# Side-chain substitutions in a minibinder against a tyrosine phosphatase domain

A tryptophan on a target helix is the most distinctive residue of this site, which also includes a long, alanine-rich loop and a helical patch of small hydrophobic side chains beside acidic ones. The target is a tyrosine specific protein phosphatases domain-containing protein from the Terrabacteria group, and the binder is a 93-residue minibinder with four helices.

Target sequence: MTTTSTLTNLRPVGSPDLQAGRPRTVYRANTEPVPPTAYPQGLALVVDLRRGDEVARVPHPLRETPGYRQVPMFDPSVPESGAAAVTLEDQYTDWAERHAAGIADALRAVAGADGDVLVCCSAGKDRTGIVAALLAWHWGASIPAVAEDYAASAAGLVERFAAERAASDDPEATAVAQRCVPEIMRTVLERVEARWGSVDAYLRWLGLSEAEIAAL

Starting binder sequence: SDKKEKLRLFKIMARHIIKKLKKAKKELKTPDPEQKKKDKELIDQVIEAFEKAIAGGKETLKEDVRKVFKKTDSPYFIEAFAMAVYDANNGQN

All structures and outcomes are computed rather than measured, with each effect judged by comparing how favorably the predicted interfaces are rated. Every mutant is built on the best design so far, called the parent, and compared with it. Substitutions always belong to the binder, and target residues are marked as such, as in target W95.

## K19→L and R66→Q

This mutant comes out ahead of the starting design in the prediction and becomes the parent. Position 19, on helix 1, only grazes target D169 and D170 as either lysine or leucine. On helix 3, Q66 gives up the arginine's faint contact with target G82. Binder D87 gains a salt bridge to target R51, but the substituted residues' own contacts do not explain the result.

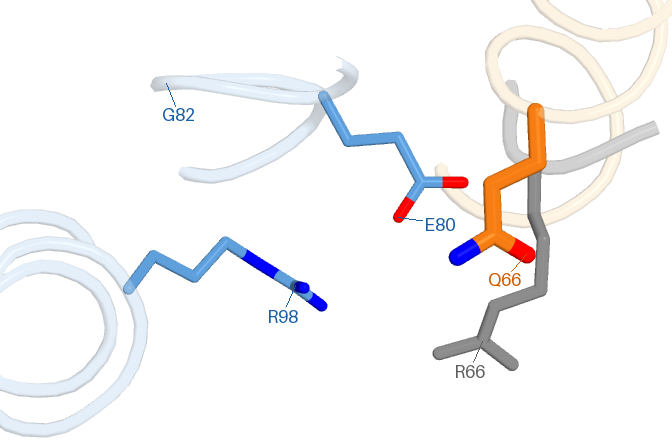
R66→Q near target E80, G82 and R98, with the old side chain gray, the new one orange and target residues blue. Only one of the repeated predictions is pictured each time, with dashes for its possible hydrogen bonds; the discussion ignores those that don't recur across predictions.

## F50→H and Y86→F

The prediction puts this pair behind the parent. Position 50, on helix 2, stays at the fringe of target V86. On helix 4, Y86 lies against target F74 and P76 and hydrogen-bonds to target H99, whereas F86, lacking the hydroxyl, meets target R51 and R127. Binder F69 and I78 also lose contact with target E80 and S77, respectively. Looser loop packing may be the cost, though neither substitution is isolated.

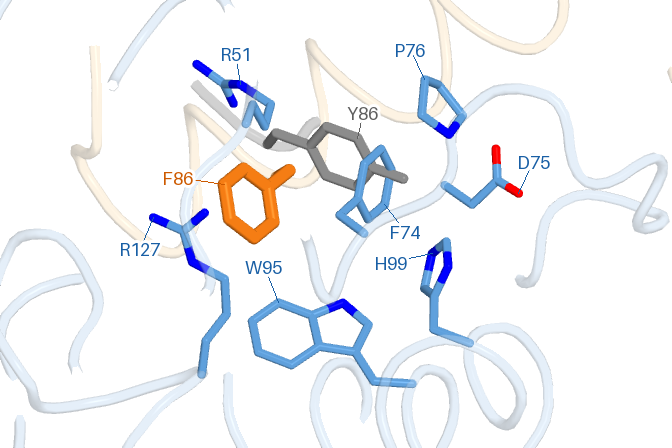
Y86→F among target R51, F74, P76, H99 and R127.

## Y86→F and Q92→W

Together these finish level with the parent, which is retained. F86 exchanges the tyrosine's contacts for packing against target R51. In the binder's tail, Q92 hydrogen-bonds to that arginine, while W92 spreads over target F74, Q91, W95 and D126 and hydrogen-bonds to target Q91 and, through backbone, R127. The pose shifts and helix 4 loses contacts with target P76 and S77, which may offset the indole's gains.

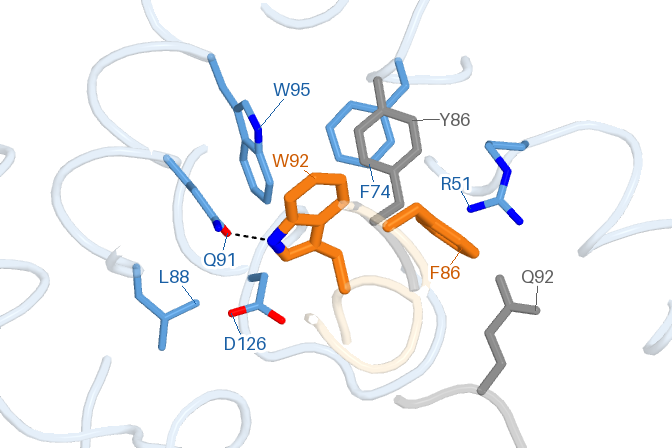
Q92→W and Y86→F near target R51, F74, Q91 and W95, with the old binder overlaid on the new pose.

## L19→K, F81→V, Y86→F and N90→H

This combination moves ahead in the prediction, and all four substitutions carry forward. K19 remains peripheral, and position 81 has no stable target contact before or after. F86 leaves target P76 and H99 to nestle among target R51, F74, W95 and R127. Where N90 only skims the surface, H90 rests against target W95 and hydrogen-bonds to target Q91 and D126. A nonpolar ring beside a polar one plausibly suits this aromatic, charged pocket, although the credit belongs to the set.

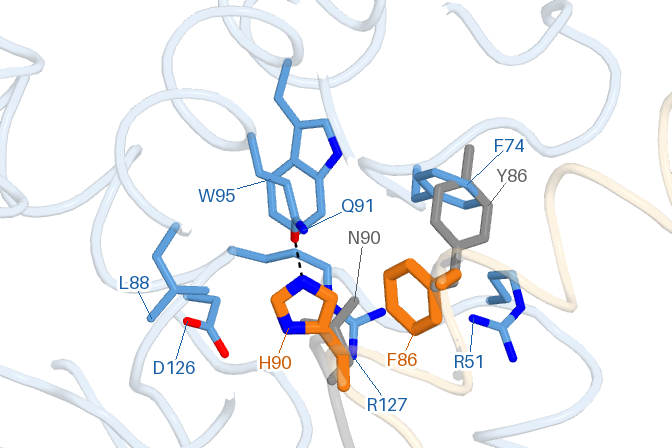
Y86→F and N90→H with target R51, F74, Q91, W95, D126 and R127.

## I17→E, A82→Y, F86→E and A88→G

The mutant falls behind and is set aside. E86 abandons the phenylalanine's pocket, forming a salt bridge with target R98 but approaching the like charge of target D94. Position 82 moves from target P76 to P79, while E17 and G88 lose faint contacts with target A85 and A177, respectively. The pose also shifts. Removing the ring from beside target W95 is a likely contributor.

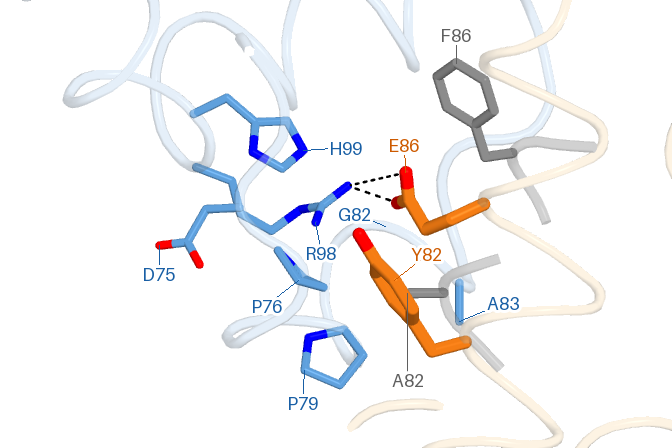
F86→E and A82→Y near target P76, P79, R98 and H99.

## V65→L, F86→Y, H90→N and Q92→Y

Here the parent stays ahead in the prediction. L65 moves from target G82 to A83 and A84, and Y92 loses the glutamine's contact with target E164. Y86 keeps target R51 and F74 but no longer lies against W95 or R127, and N90 lacks the histidine's hydrogen bonds. A poorer fit around target W95 probably outweighs any benefit from the larger leucine.

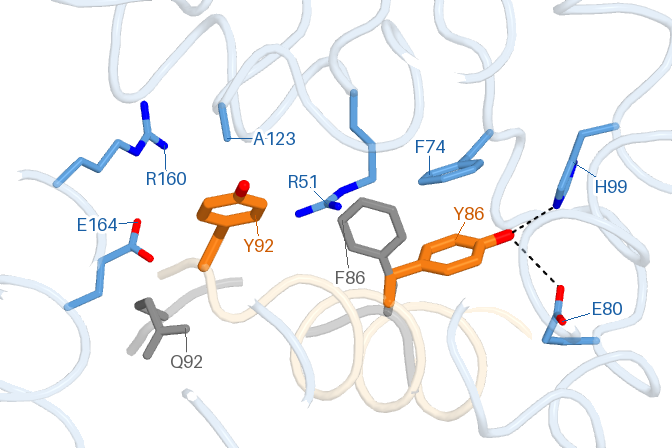
F86→Y and Q92→Y with target R51, F74, H99 and E164.

## F10→I, K62→N, M83→E and V85→S

These substitutions leave the design far behind the parent. I10 keeps target V86 and adds T87, position 62 stays marginal, and S85 settles against target A83. M83 covers target R51 and P76, whereas E83 pairs with the arginine but sits near acidic target D53. Binder E79 and A82 also lose target P76, and F86 loses target W95. The new salt bridge seems a poor exchange for this packing along helix 4.

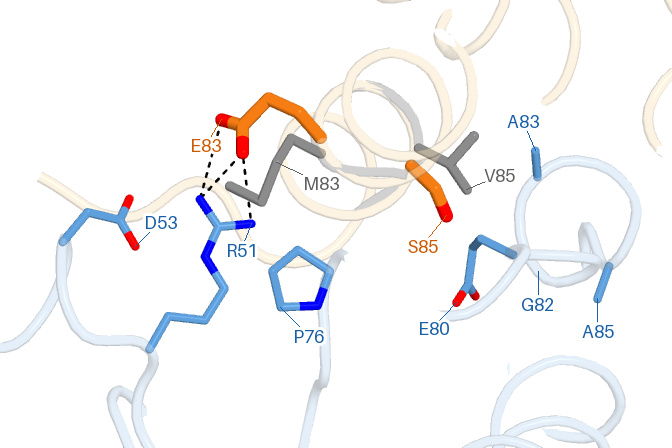
M83→E and V85→S near target R51, D53, P76 and A83.

## E79→W and Q92→T

In the prediction, this mutant trails the parent. On helix 4, W79 touches target P76 just as the glutamate does, so its bulk finds no new partner. The shorter T92 no longer reaches target E164, while helix 3 gains contacts with target A83 and A84. These mixed changes offer no clear explanation.

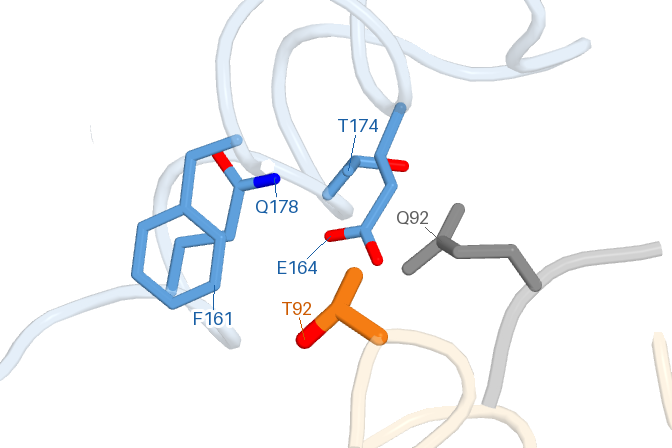
Q92→T near target F161, E164, T174 and Q178, with the old binder overlaid on the new pose.

## F50→H and Q66→R

The pair comes out ahead and becomes the new parent. F50 has no steady partner in the preceding design, but H50 hydrogen-bonds to the backbone of target A83, which a phenyl ring cannot do. R66 reaches target E80, where the glutamine makes no lasting contact. Binder V65 and F69 also gain packing against target A84 and A83, respectively, suggesting a closer fit around the long loop. Either substitution could contribute.

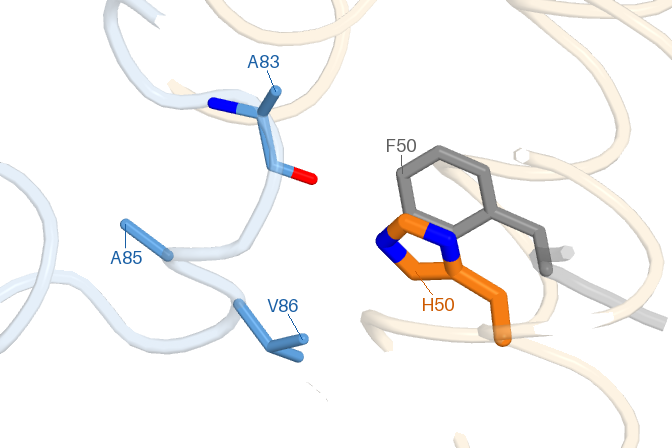
F50→H beside target A83, A85 and V86.

## L9→Q and Q92→K

The prediction barely separates this mutant from the parent, so it is not adopted. On helix 1, Q9 preserves the leucine's packing against target V176 and R179 and adds a hydrogen bond to the arginine. Position 92, only loosely engaged in the parent, meets target E164 as lysine but brings positive charge near target R160. The effects may be small or may cancel.

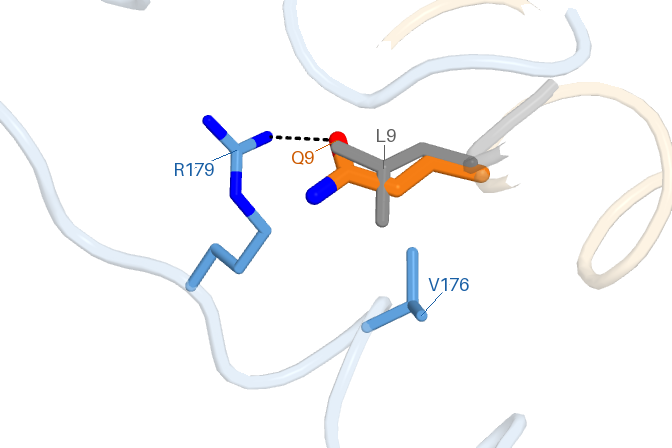
L9→Q against target V176 and R179.

## F10→W, I78→D, V81→L and V85→Q

This set lands far behind in the prediction. W10 and L81 keep their respective partners, target V86 and A83. D78 retains target P79 but loses S77. V85 lies against target G82, whereas Q85 hydrogen-bonds to the backbone of target G82 and A85 and touches target Q91. Extra bulk along the loop, or a carboxylate against proline, may cost more than those bonds return.

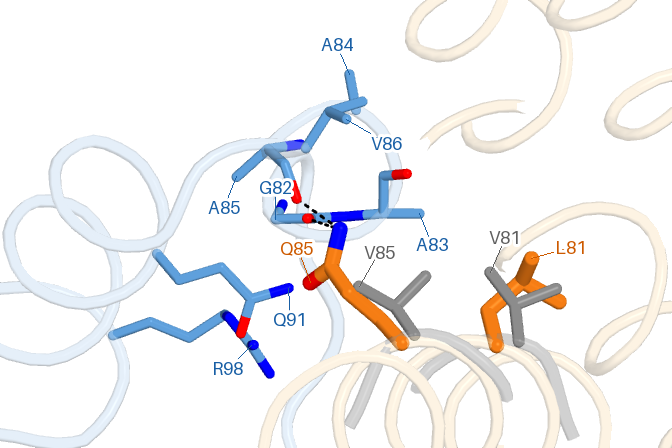
V85→Q and V81→L with target G82, A83, A85 and Q91.

## I12→S and F69→L

With these two substitutions, the design drops far behind the parent. I12 on helix 1 fits against target E172, A173 and V176, which the small, polar serine scarcely reaches. F69 on helix 3 covers target P79, E80 and A83, while leucine only brushes target E80 and S81. Reduced nonpolar packing on separate parts of the site is the likely cause, though each position's share is unknown.

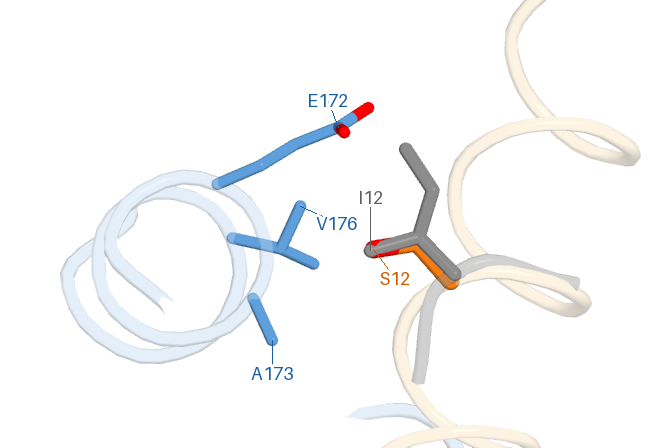
I12→S facing target E172, A173 and V176.

## F10→K, A14→L, R66→K and E79→Y

The result is roughly a tie, and the parent stands. K10 still lies against target V86, presumably through its aliphatic stem, and L14 meets that valine more fully than alanine does. K66 largely withdraws from target E80, while Y79 keeps target P76. Binder N89 loses its hydrogen bond to the backbone of target V86, so gains and losses may balance.

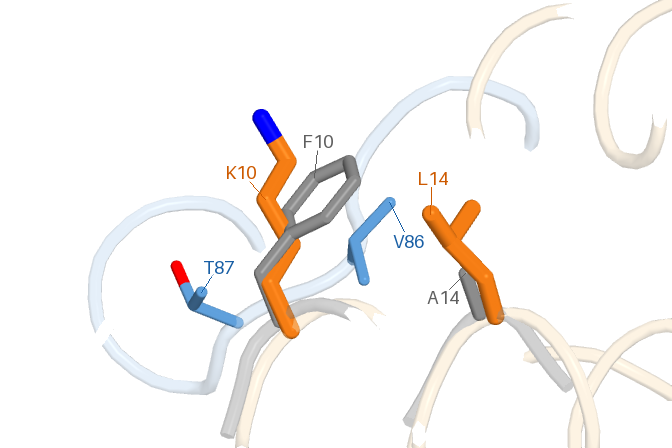
F10→K and A14→L beside target V86 and T87.

## L9→D and I78→V

This mutant keeps pace with the parent in the prediction without replacing it. D9 maintains contact with target V176 and swaps packing against target R179 for a salt bridge. V78 holds target S77 but no longer reaches P79. Taken with the glutamine variant, this suggests that position 9 accepts polar groups able to engage the arginine.

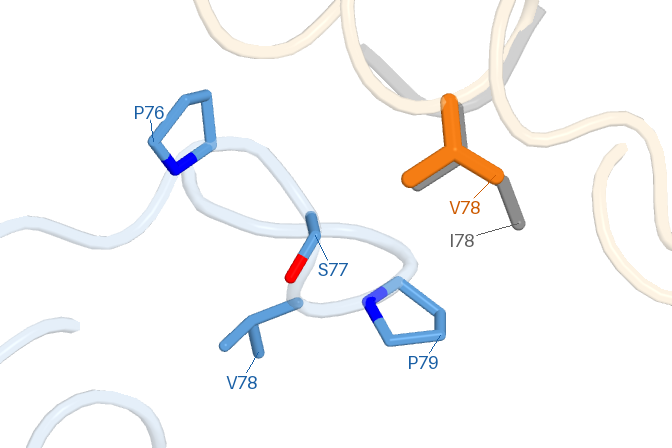
I78→V alongside target P76, S77, V78 and P79.

## A88→W and H90→N

The prediction places this pair behind, leaving the parent unchanged. A88 grazes target A177, but the much larger W88 finds no stable partner. N90 gives up the histidine's packing against target W95 and its hydrogen bond to target D126. The pose shifts, and binder R8 loses its salt bridge to target E172. The outcome agrees with the earlier H90→N mutant, although the tryptophan may also be responsible.

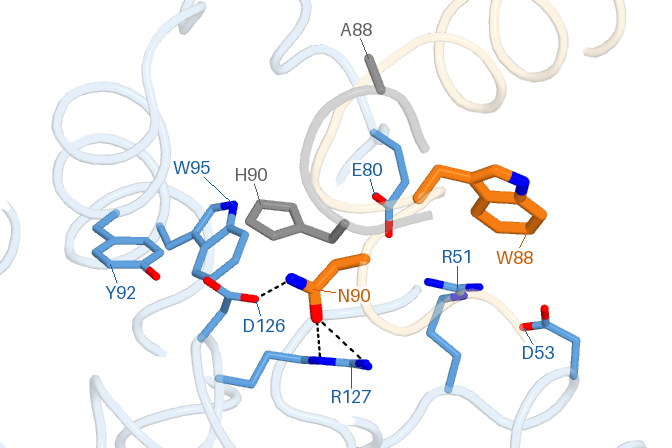
H90→N and A88→W near target R51, W95, D126 and R127.

## M13→R and N93→W

Neither this mutant nor the parent pulls ahead, so the parent is kept. M13 sits against target V176 and A177. R13 keeps the former, extends across target V86, T87 and L88, and hydrogen-bonds to the backbone of target V86, a bond that binder N89 loses. At the binder's terminus, W93 trades hydrogen bonds with target S122 and D126 for a glancing contact with target R57. The arginine's gains may compensate.

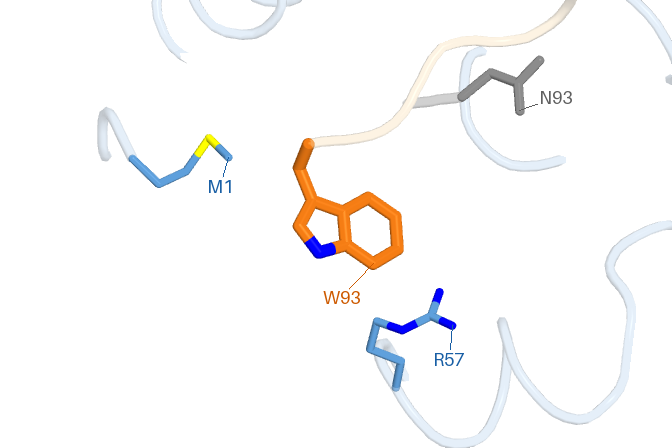
N93→W near target M1 and R57, with the old binder overlaid on the new pose.

## V46→I and H50→F

These helix 2 substitutions come out behind in the prediction and are not kept. Position 46 has no persistent target contact in either form. F50 leans on target V86 but forfeits the hydrogen bond to the backbone of target A83. This points to a benefit from histidine when that bond forms, as it does not in the F50→H, Y86→F mutant. An internal effect of I46 cannot be excluded.

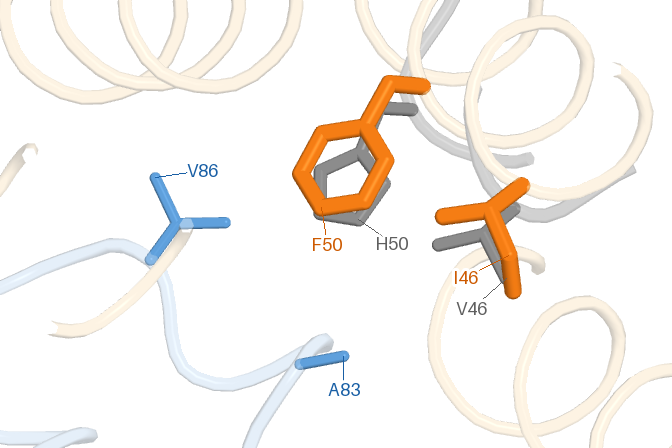
H50→F and V46→I with target A83 and V86.

## The design with F50→H, F81→V, Y86→F and N90→H

The best design overall is the parent established by F50→H and Q66→R, and it comes out far ahead of the start, with a confidently predicted interface. Positions 19 and 66 are back to their starting residues, leaving H50, V81, F86 and H90 as the differences.

Final binder sequence: SDKKEKLRLFKIMARHIIKKLKKAKKELKTPDPEQKKKDKELIDQVIEAHEKAIAGGKETLKEDVRKVFKKTDSPYFIEAVAMAVFDANHGQN

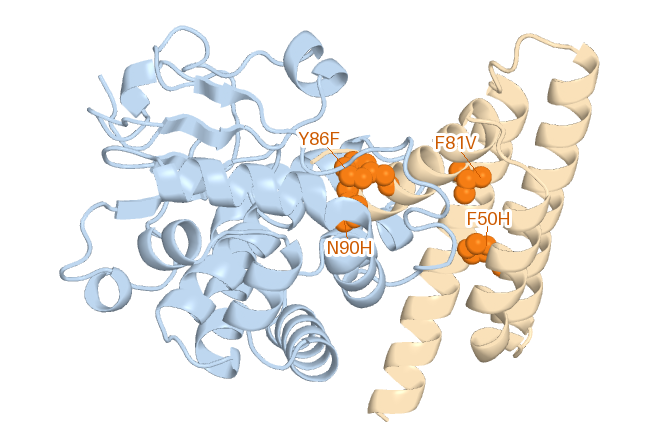
The whole final complex, with the target pale blue, the binder pale orange and side chains that differ from the start as orange spheres.

## What the predictions favor

Around target W95, the predictions favor a pair of rings on helix 4: binder F86 against target F74, W95 and R127, and binder H90, which both packs and hydrogen-bonds to target D126. Context appears to matter, since Y86→F comes out ahead only in the set that includes H90 and V81.

Along the long loop, they favor a hydrogen-bonding histidine at binder position 50 and mostly nonpolar packing from F69, I78, M83 and the compact V81 and V85. On helix 1, hydrophobic I12 and M13 cover the patch around target V176, flanked by salt bridges from R8 to target E172 and from K19 to target D170. Binder positions 9, 10 and 13 appear tolerant of polar or charged side chains that preserve packing.

The changes to avoid, all inferred from combined substitutions, are smaller side chains at binder positions 12 and 69, acidic ones at 78, 83 and 86, polar ones at 85, and loss of the histidine at 50 or 90. In these models, a new salt bridge or hydrogen bond generally fails to put a design ahead when established packing is lost with it.